Designing a minibinder against a bacterial acylphosphatase

The target is a bacterial acylphosphatase: MKQSSRERLVADVHGRVQGVGFRVYVHDVAQALGISGSVKNCRDGSVRVEAEGPRDLLDRLLLALRAGPPAARVERVTEAWSEARGVERFTILPM

The starting minibinder is: MSEREREREAERLRELKKLIRKVMKRPVEDDDEDLIDFLAFLDDQAQAGIYPDDDPREALKKIKKAVKKNRKKFRKKYAKYFEKMLKIA

Folding the sequences together gives this model.
């Protein structure tokens, strides 16, 4: 019961992060962790990840975002935390 | 390759990205997750070719090959979009 509390993370990933498989990488990590939310490319060249789940799993997602897929160069990850909104799936958004 | 040739090939990649985005905005259906993953892959190849130190011709070649190899794995309603992609690439 205590571990059913869900949080929401909005992370913006900056660096050489578009065109390197980042969105599929994030989708695969989120699916493996059971995290819901979305990932998209932003016009400023960043990748935005919105994720909901238990805090410990979201912290693991953050570590994966800072690492990135092999072809990426992650320079900075921003994070903002809030309460979950009840999103049920993890999806790649068009932009 | 001259700078004009590079920019011309990069503009073809930007046109491909616009078409890919148009297809991705369609409503999601049961088998669309594989399509979205494939379109995200194509978008990544196009973006990689647009960076100043990358080769747009190699990106176009990779996209054309991938579309030719995979287009029949998806619903017939997407065939017109893949044909357009092949014409641009």

Every structure and every effect on binding described here is a computer prediction, not a measurement.

1. What happens when the starting binder takes Asp37→Leu in helix 2 and Asp54→Arg in a loop? The mutant is expected to be a weaker binder. It trades two acidic side chains for a greasy one and a basic one, but neither it nor the start can be placed reliably on the target, so contacts offer no explanation.

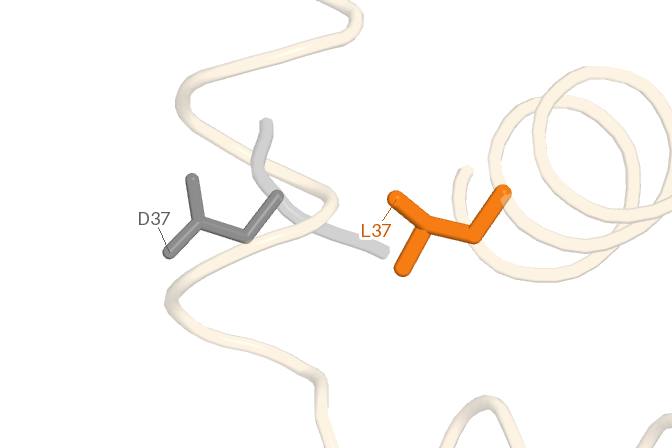
Asp37→Leu with the old binder overlaid on the new pose, the old side chain gray and the new one orange; target residues, blue in other close-ups, are too distant to appear. Only one of the repeated predictions is pictured each time, with dashes for its possible hydrogen bonds; the text counts only contacts that most of the models share.

2. What about Asp37→Leu alone? This too is expected to bind more weakly than the start. Leucine usually pays off when it has a surface to rest against, and the model finds no dependable binding position that would supply one.

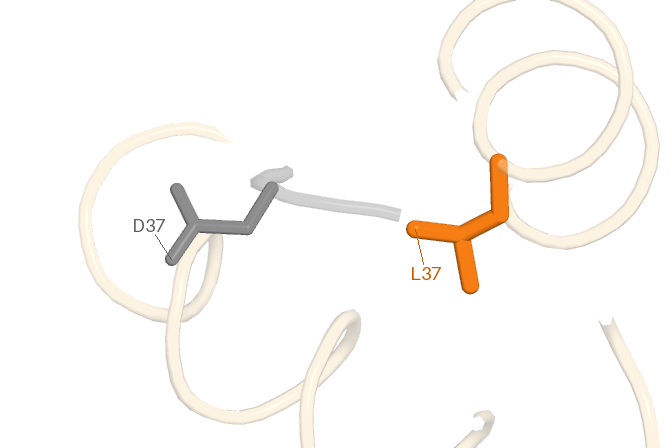
Asp37→Leu in an overlay of the two binders, with no target residue near enough to draw.

3. How does the binder respond to Tyr51→Lys in a loop and Val67→Ile in helix 3? Weaker binding is expected. An aromatic ring becomes a flexible, charged chain and the valine site grows slightly, but with the docking uncertain, neither can be singled out.

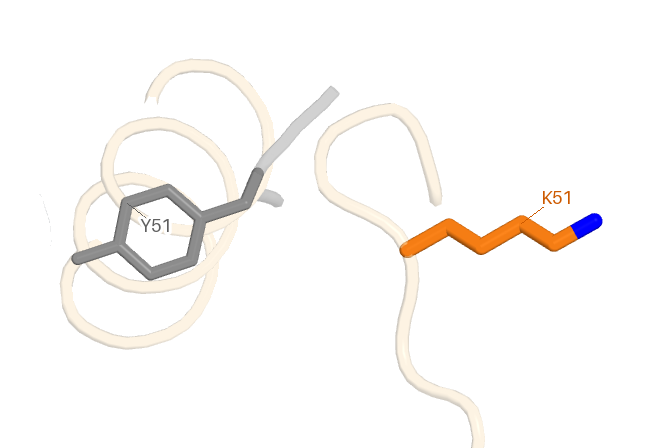
Tyr51→Lys with the binders superimposed and no target residue in range.

4. What comes of Ile36→Lys and Gln47→Ser in helix 2, plus Asp53→Glu in a loop? The result is expected to be a weaker binder than the start. Helix 2 gives up a hydrophobic side chain and shortens a polar one, which may leave less surface for packing, though the complex is too uncertain to confirm it.

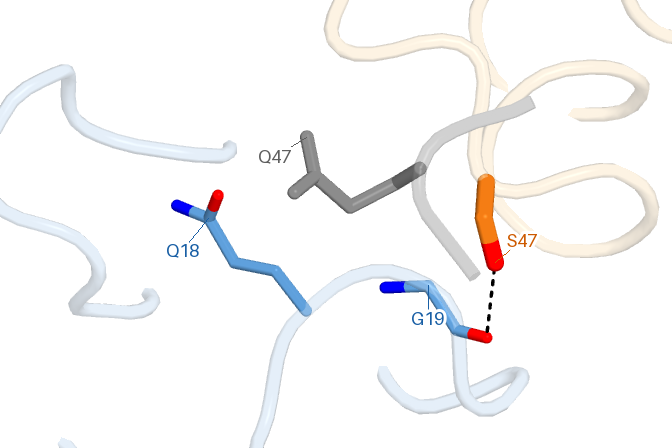
Gln47→Ser beside the target's Gln18 and Gly19.

5. What if helix 2 gains two arginines, through Ala40→Arg and Asp44→Arg? Binding is expected to weaken. This face of the helix becomes bulkier and much more positive, and the binder still has no settled position on the target.

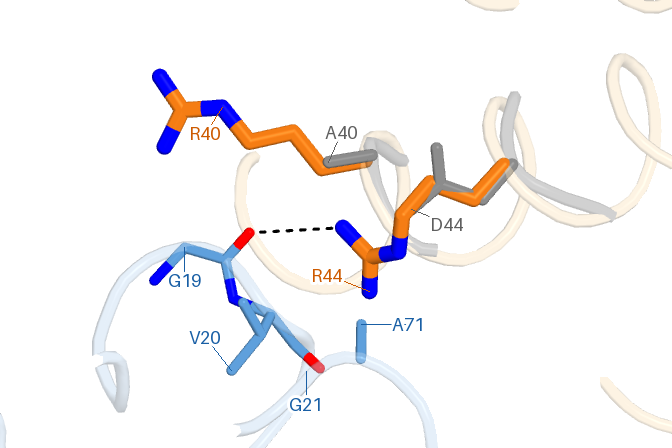
Asp44→Arg and Ala40→Arg, overlaid on the new pose near the target's Gly19, Val20, Gly21 and Ala71.

6. How do Lys25→Trp in helix 1 and Asp43→Glu and Asp44→Tyr in helix 2 fare together? They are expected to make a weaker binder. Large aromatic rings can bury plenty of surface, but no reliable interface forms here, and the cause of the decline stays open.

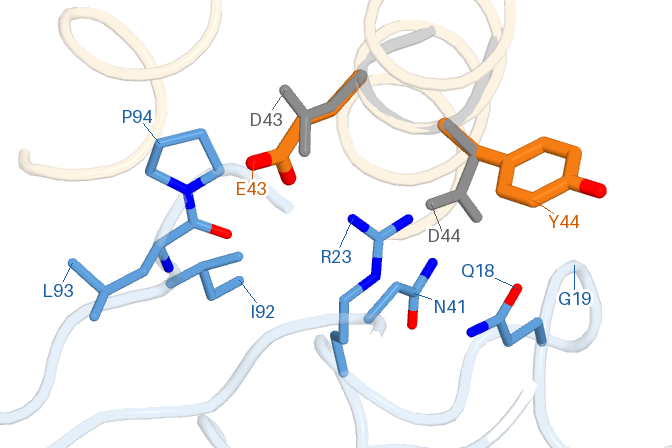
Asp44→Tyr and Asp43→Glu, overlaid on the new pose among target residues including Gly19, Arg23 and Ile92.

7. What does Arg21→Asn in helix 1 do by itself? The mutant is expected to bind more weakly than the start. A long, positive side chain becomes a short, neutral amide, with no trustworthy contacts before or after to say why that matters.

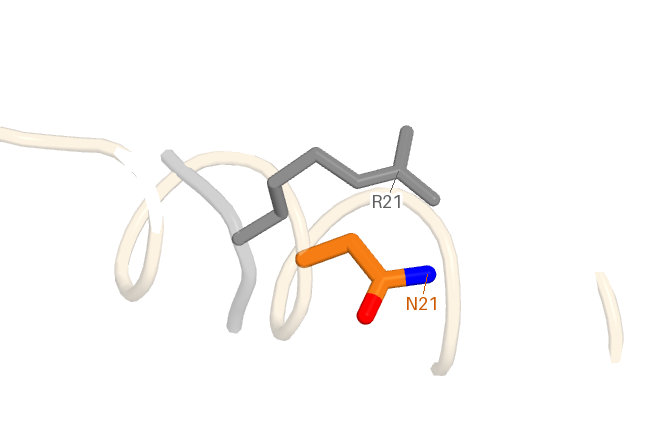
Arg21→Asn in an overlay of the binders, with no target residue close enough to show.

8. And Ala40→Asp in helix 2, paired with Tyr51→Lys? Again, the expectation is a weaker binder. Both mutations put charge where there was none, and the placement remains unresolved. The start is still the best design so far.

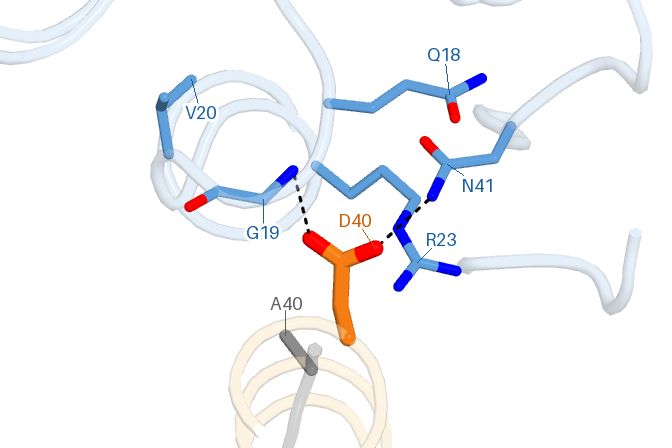
Ala40→Asp, overlaid on the new pose near the target's Gln18, Gly19, Val20, Arg23 and Asn41.

9. What follows from three leucines, Lys25→Leu in helix 1 with Ile36→Leu and Ala48→Leu in helix 2? This mutant is also expected to be a weaker binder. The added hydrophobic surface does not produce a well-defined complex, so there are no contacts to interpret.

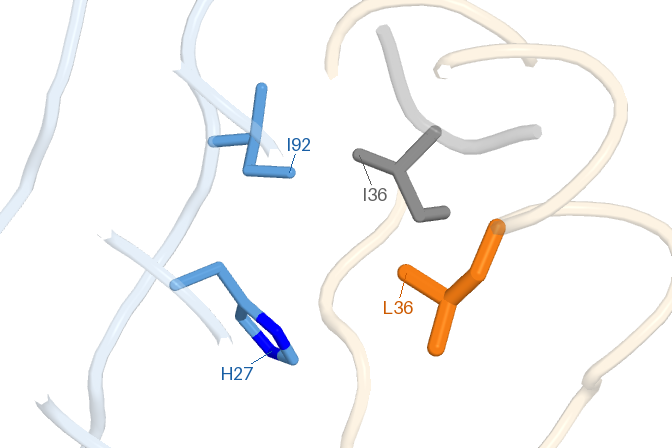
Ile36→Leu, overlaid on the new pose beside the target's His27 and Ile92.

10. What if Arg21→Asn comes with two loop mutations, Asp31→Glu and Arg75→Pro? The combination is expected to be a far stronger binder, and it becomes the best design so far. The binder now has a well-defined position, with its Asn21 hydrogen bonding to the backbone of the target's Met95. Neither Glu31 nor Pro75 holds a steady contact with the target. Yet Arg21→Asn alone is unfavorable in mutant 7, so at least one loop mutation seems to matter, perhaps by shaping the binder itself. All three carry forward.

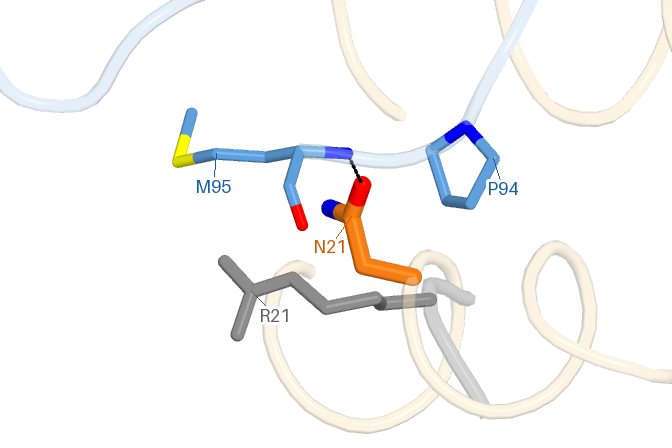
Arg21→Asn next to the target's Pro94 and Met95.

11. On this new background, what do Glu33→Tyr, Asp37→Leu and Asp44→Trp do in helix 2? A far weaker binder is expected, and the defined docking is lost. Beforehand, the binder's Glu33 and Asp37 hydrogen bond to the target's Gln31 and His27, respectively. Its Asp44 nestles against the target's Gly19, hydrogen bonds to the backbone of Gly19 and Gly21, and forms a salt bridge with Arg23. That site seems suited to a small carboxylate, making tryptophan a likely culprit, although the mutation is not tested alone.

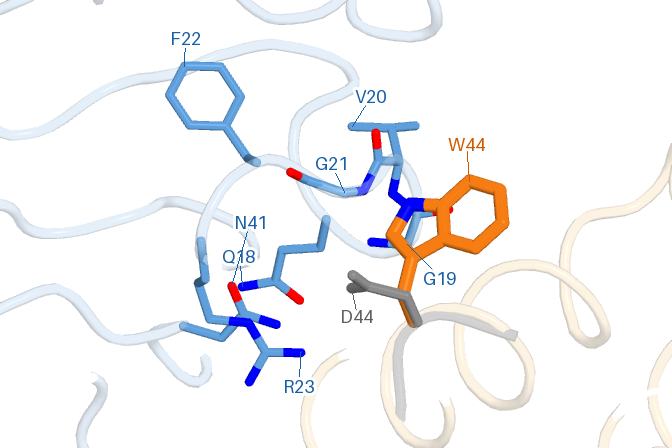
Asp44→Trp, laid onto the earlier pose beside the target's Gln18 to Arg23 and Asn41.

12. How about Glu33→Ala in helix 2 with Asp53→Asn in a loop? This pair is expected to bind more weakly than the best design so far. Alanine cannot keep the hydrogen bond to the target's Gln31 and only grazes His27, while Asn53 loses a faint contact with the target's Arg16. The binder's Tyr51 gains packing against the target's Gln18, apparently too little to compensate.

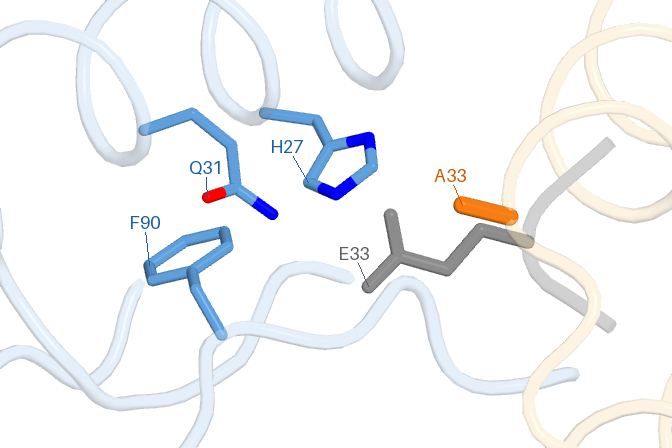
Glu33→Ala with the target's His27, Gln31 and Phe90.

13. What does Asp37→Leu alone do in the current design? It is expected to give a far stronger binder, which takes over as the best design so far. Aspartate's hydrogen bond to the target's His27 gives way to leucine packing against both Val24 and His27, and the binder's Glu33 picks up a hydrogen bond to that histidine. The likely benefit is that nonpolar surface gets covered while the histidine keeps a polar partner. The same mutation is unfavorable in mutant 2, suggesting that leucine helps only once the binder is seated.

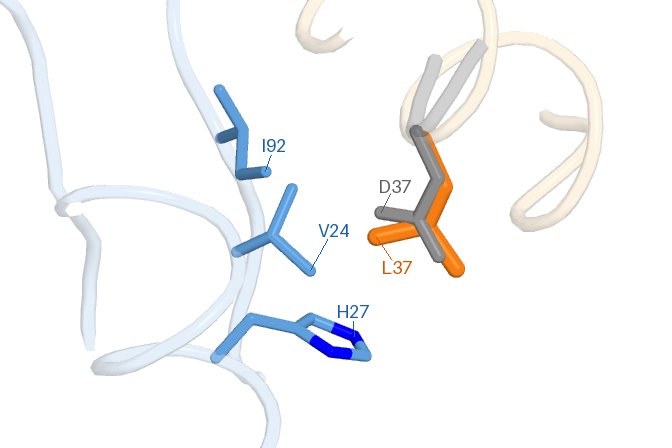
Asp37→Leu among the target's Val24, His27 and Ile92.

14. With Leu37 retained, what is the effect of Asp43→Trp and Asp44→Gln in helix 2? Binding is expected to be far weaker. Both aspartates form salt bridges with the target's Arg23, and Asp44 also holds the backbone of the target's glycine-containing loop. With neutral, larger replacements, the binder can no longer be placed reliably. As in mutant 11, this points to the importance of Asp44, though Asp43 may share in it.

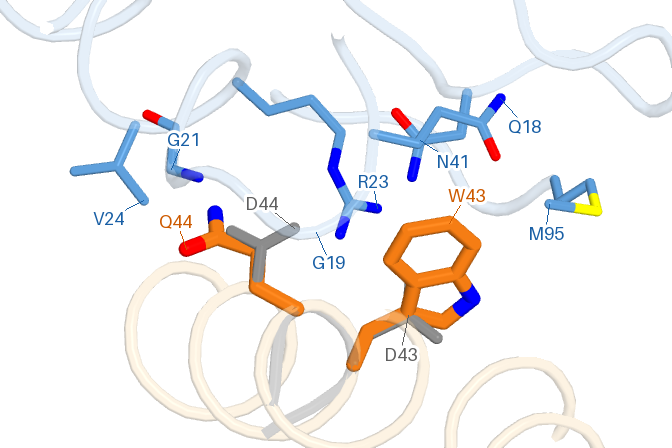
Asp44→Gln and Asp43→Trp, laid onto the earlier pose near target residues including Gly19, Gly21 and Arg23.

15. Where do Leu37→Pro in helix 2 and Tyr51→His in a loop lead? The mutant is expected to be a weaker binder. Proline only brushes the target's Val24, His27 and Ile92, and it may distort the helix, since the binder's Glu33 also loses its hold on the target's His27 and Gln31. His51 keeps neither tyrosine's packing against the target's Arg16 nor its hydrogen bond to the Gln18 backbone. A new salt bridge from the binder's Asp30 to the target's Arg89 does not appear to offset these losses.

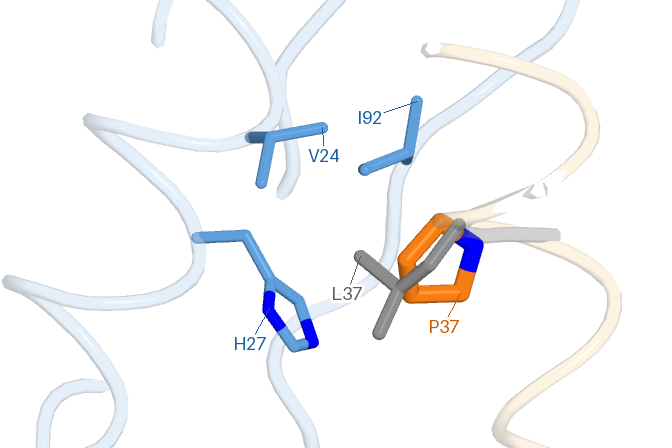
Leu37→Pro facing the target's Val24, His27 and Ile92.

16. What happens with Pro27→Ala in helix 1 and Asp54→Gly in a loop? A stronger binder is expected, and both mutations join the best design so far. Position 27 has no steady target contact before or after, and Gly54 gives up a salt bridge with the target's Arg16. Elsewhere, the binder's Asn21 gains packing against the target's Pro94 and Met95, while its Glu33 and Ala40 lose packing against the target's His27 and Ile92, respectively. These mixed changes do not clearly explain the result. Alanine may let helix 1 settle better, but the mutations are not tested separately.

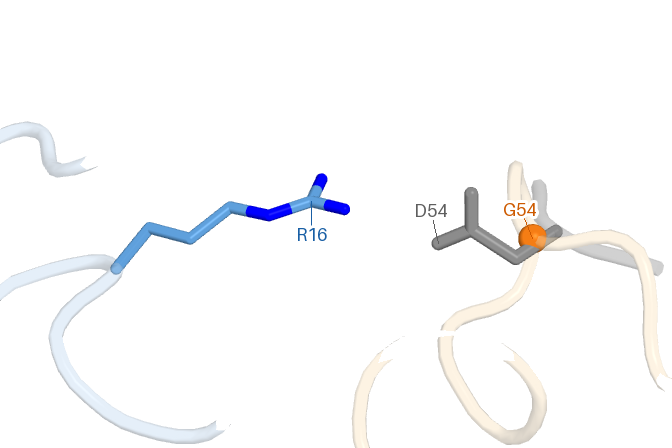
Asp54→Gly near the target's Arg16.

17. Does Tyr51→Met make a difference? The mutant is expected to bind about as well as the best design so far, which keeps its tyrosine. Methionine still lies against the target's Arg16 but drops the packing and backbone hydrogen bond with Gln18. Meanwhile, the binder's Ala40 regains packing with the target's Ile92, and its Asn21 loses packing with the target's Met95. Covering Arg16 may therefore matter more here than the hydrogen bond does.

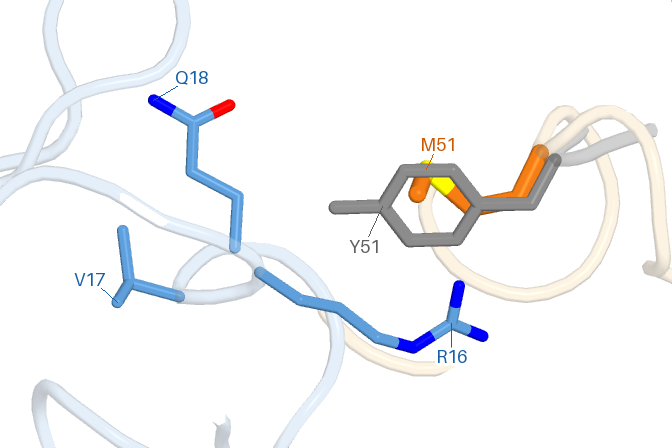
Tyr51→Met alongside the target's Arg16, Val17 and Gln18.

The best design overall is mutant 16, which is expected to be a far stronger binder than the start and has a confidently modelled interface. It carries Arg21→Asn, Pro27→Ala, Asp31→Glu, Asp37→Leu, Asp54→Gly and Arg75→Pro.

Its sequence is: MSEREREREAERLRELKKLINKVMKRAVEDEDEDLILFLAFLDDQAQAGIYPDGDPREALKKIKKAVKKNRKKFPKKYAKYFEKMLKIA

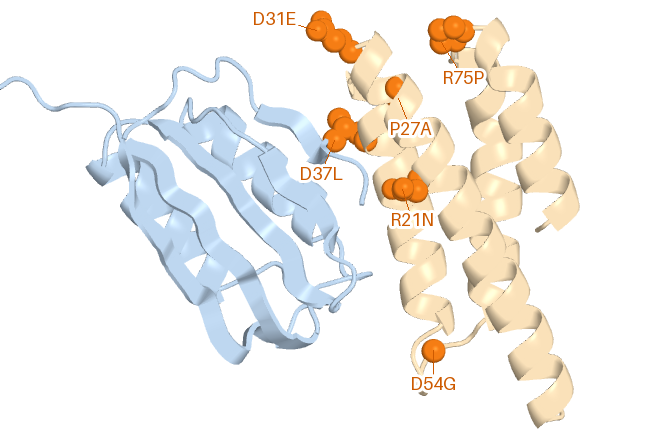
The whole final complex, with the target pale blue, the binder pale orange and the side chains that differ from the start as orange spheres.

For this target, the predictions favor a binder helix with an acidic patch beside a hydrophobic one. Small acidic side chains suit binder positions 43 and 44, where both pair with the target's Arg23 and Asp44 also bonds to the backbone of the target's Gly19 and Gly21. Once the binder is seated, leucine at 37 covers the target's Val24 and His27, next to an isoleucine at 36 that rests on the target's Ile92. A long polar side chain at 33, here glutamate, reaches the target's His27 and Gln31.

Around that core, the predictions favor a sizeable packing residue at binder position 51, either tyrosine or methionine, against the target's Arg16. The binder's Asn21, Met24 and Lys25 gather around the target's Pro94, although asparagine is favored only in company with the mutations at 31 and 75. In the final model, the binder's Gln47 lies against the target's Gln18 and Gly19, and its Glu31 and Asp53 pair with the target's Arg89 and Arg16, respectively. Judging from mutants with several changes at once, the things to avoid are larger, non-acidic replacements for the aspartate pair, proline at 37 and trimming Glu33 to alanine.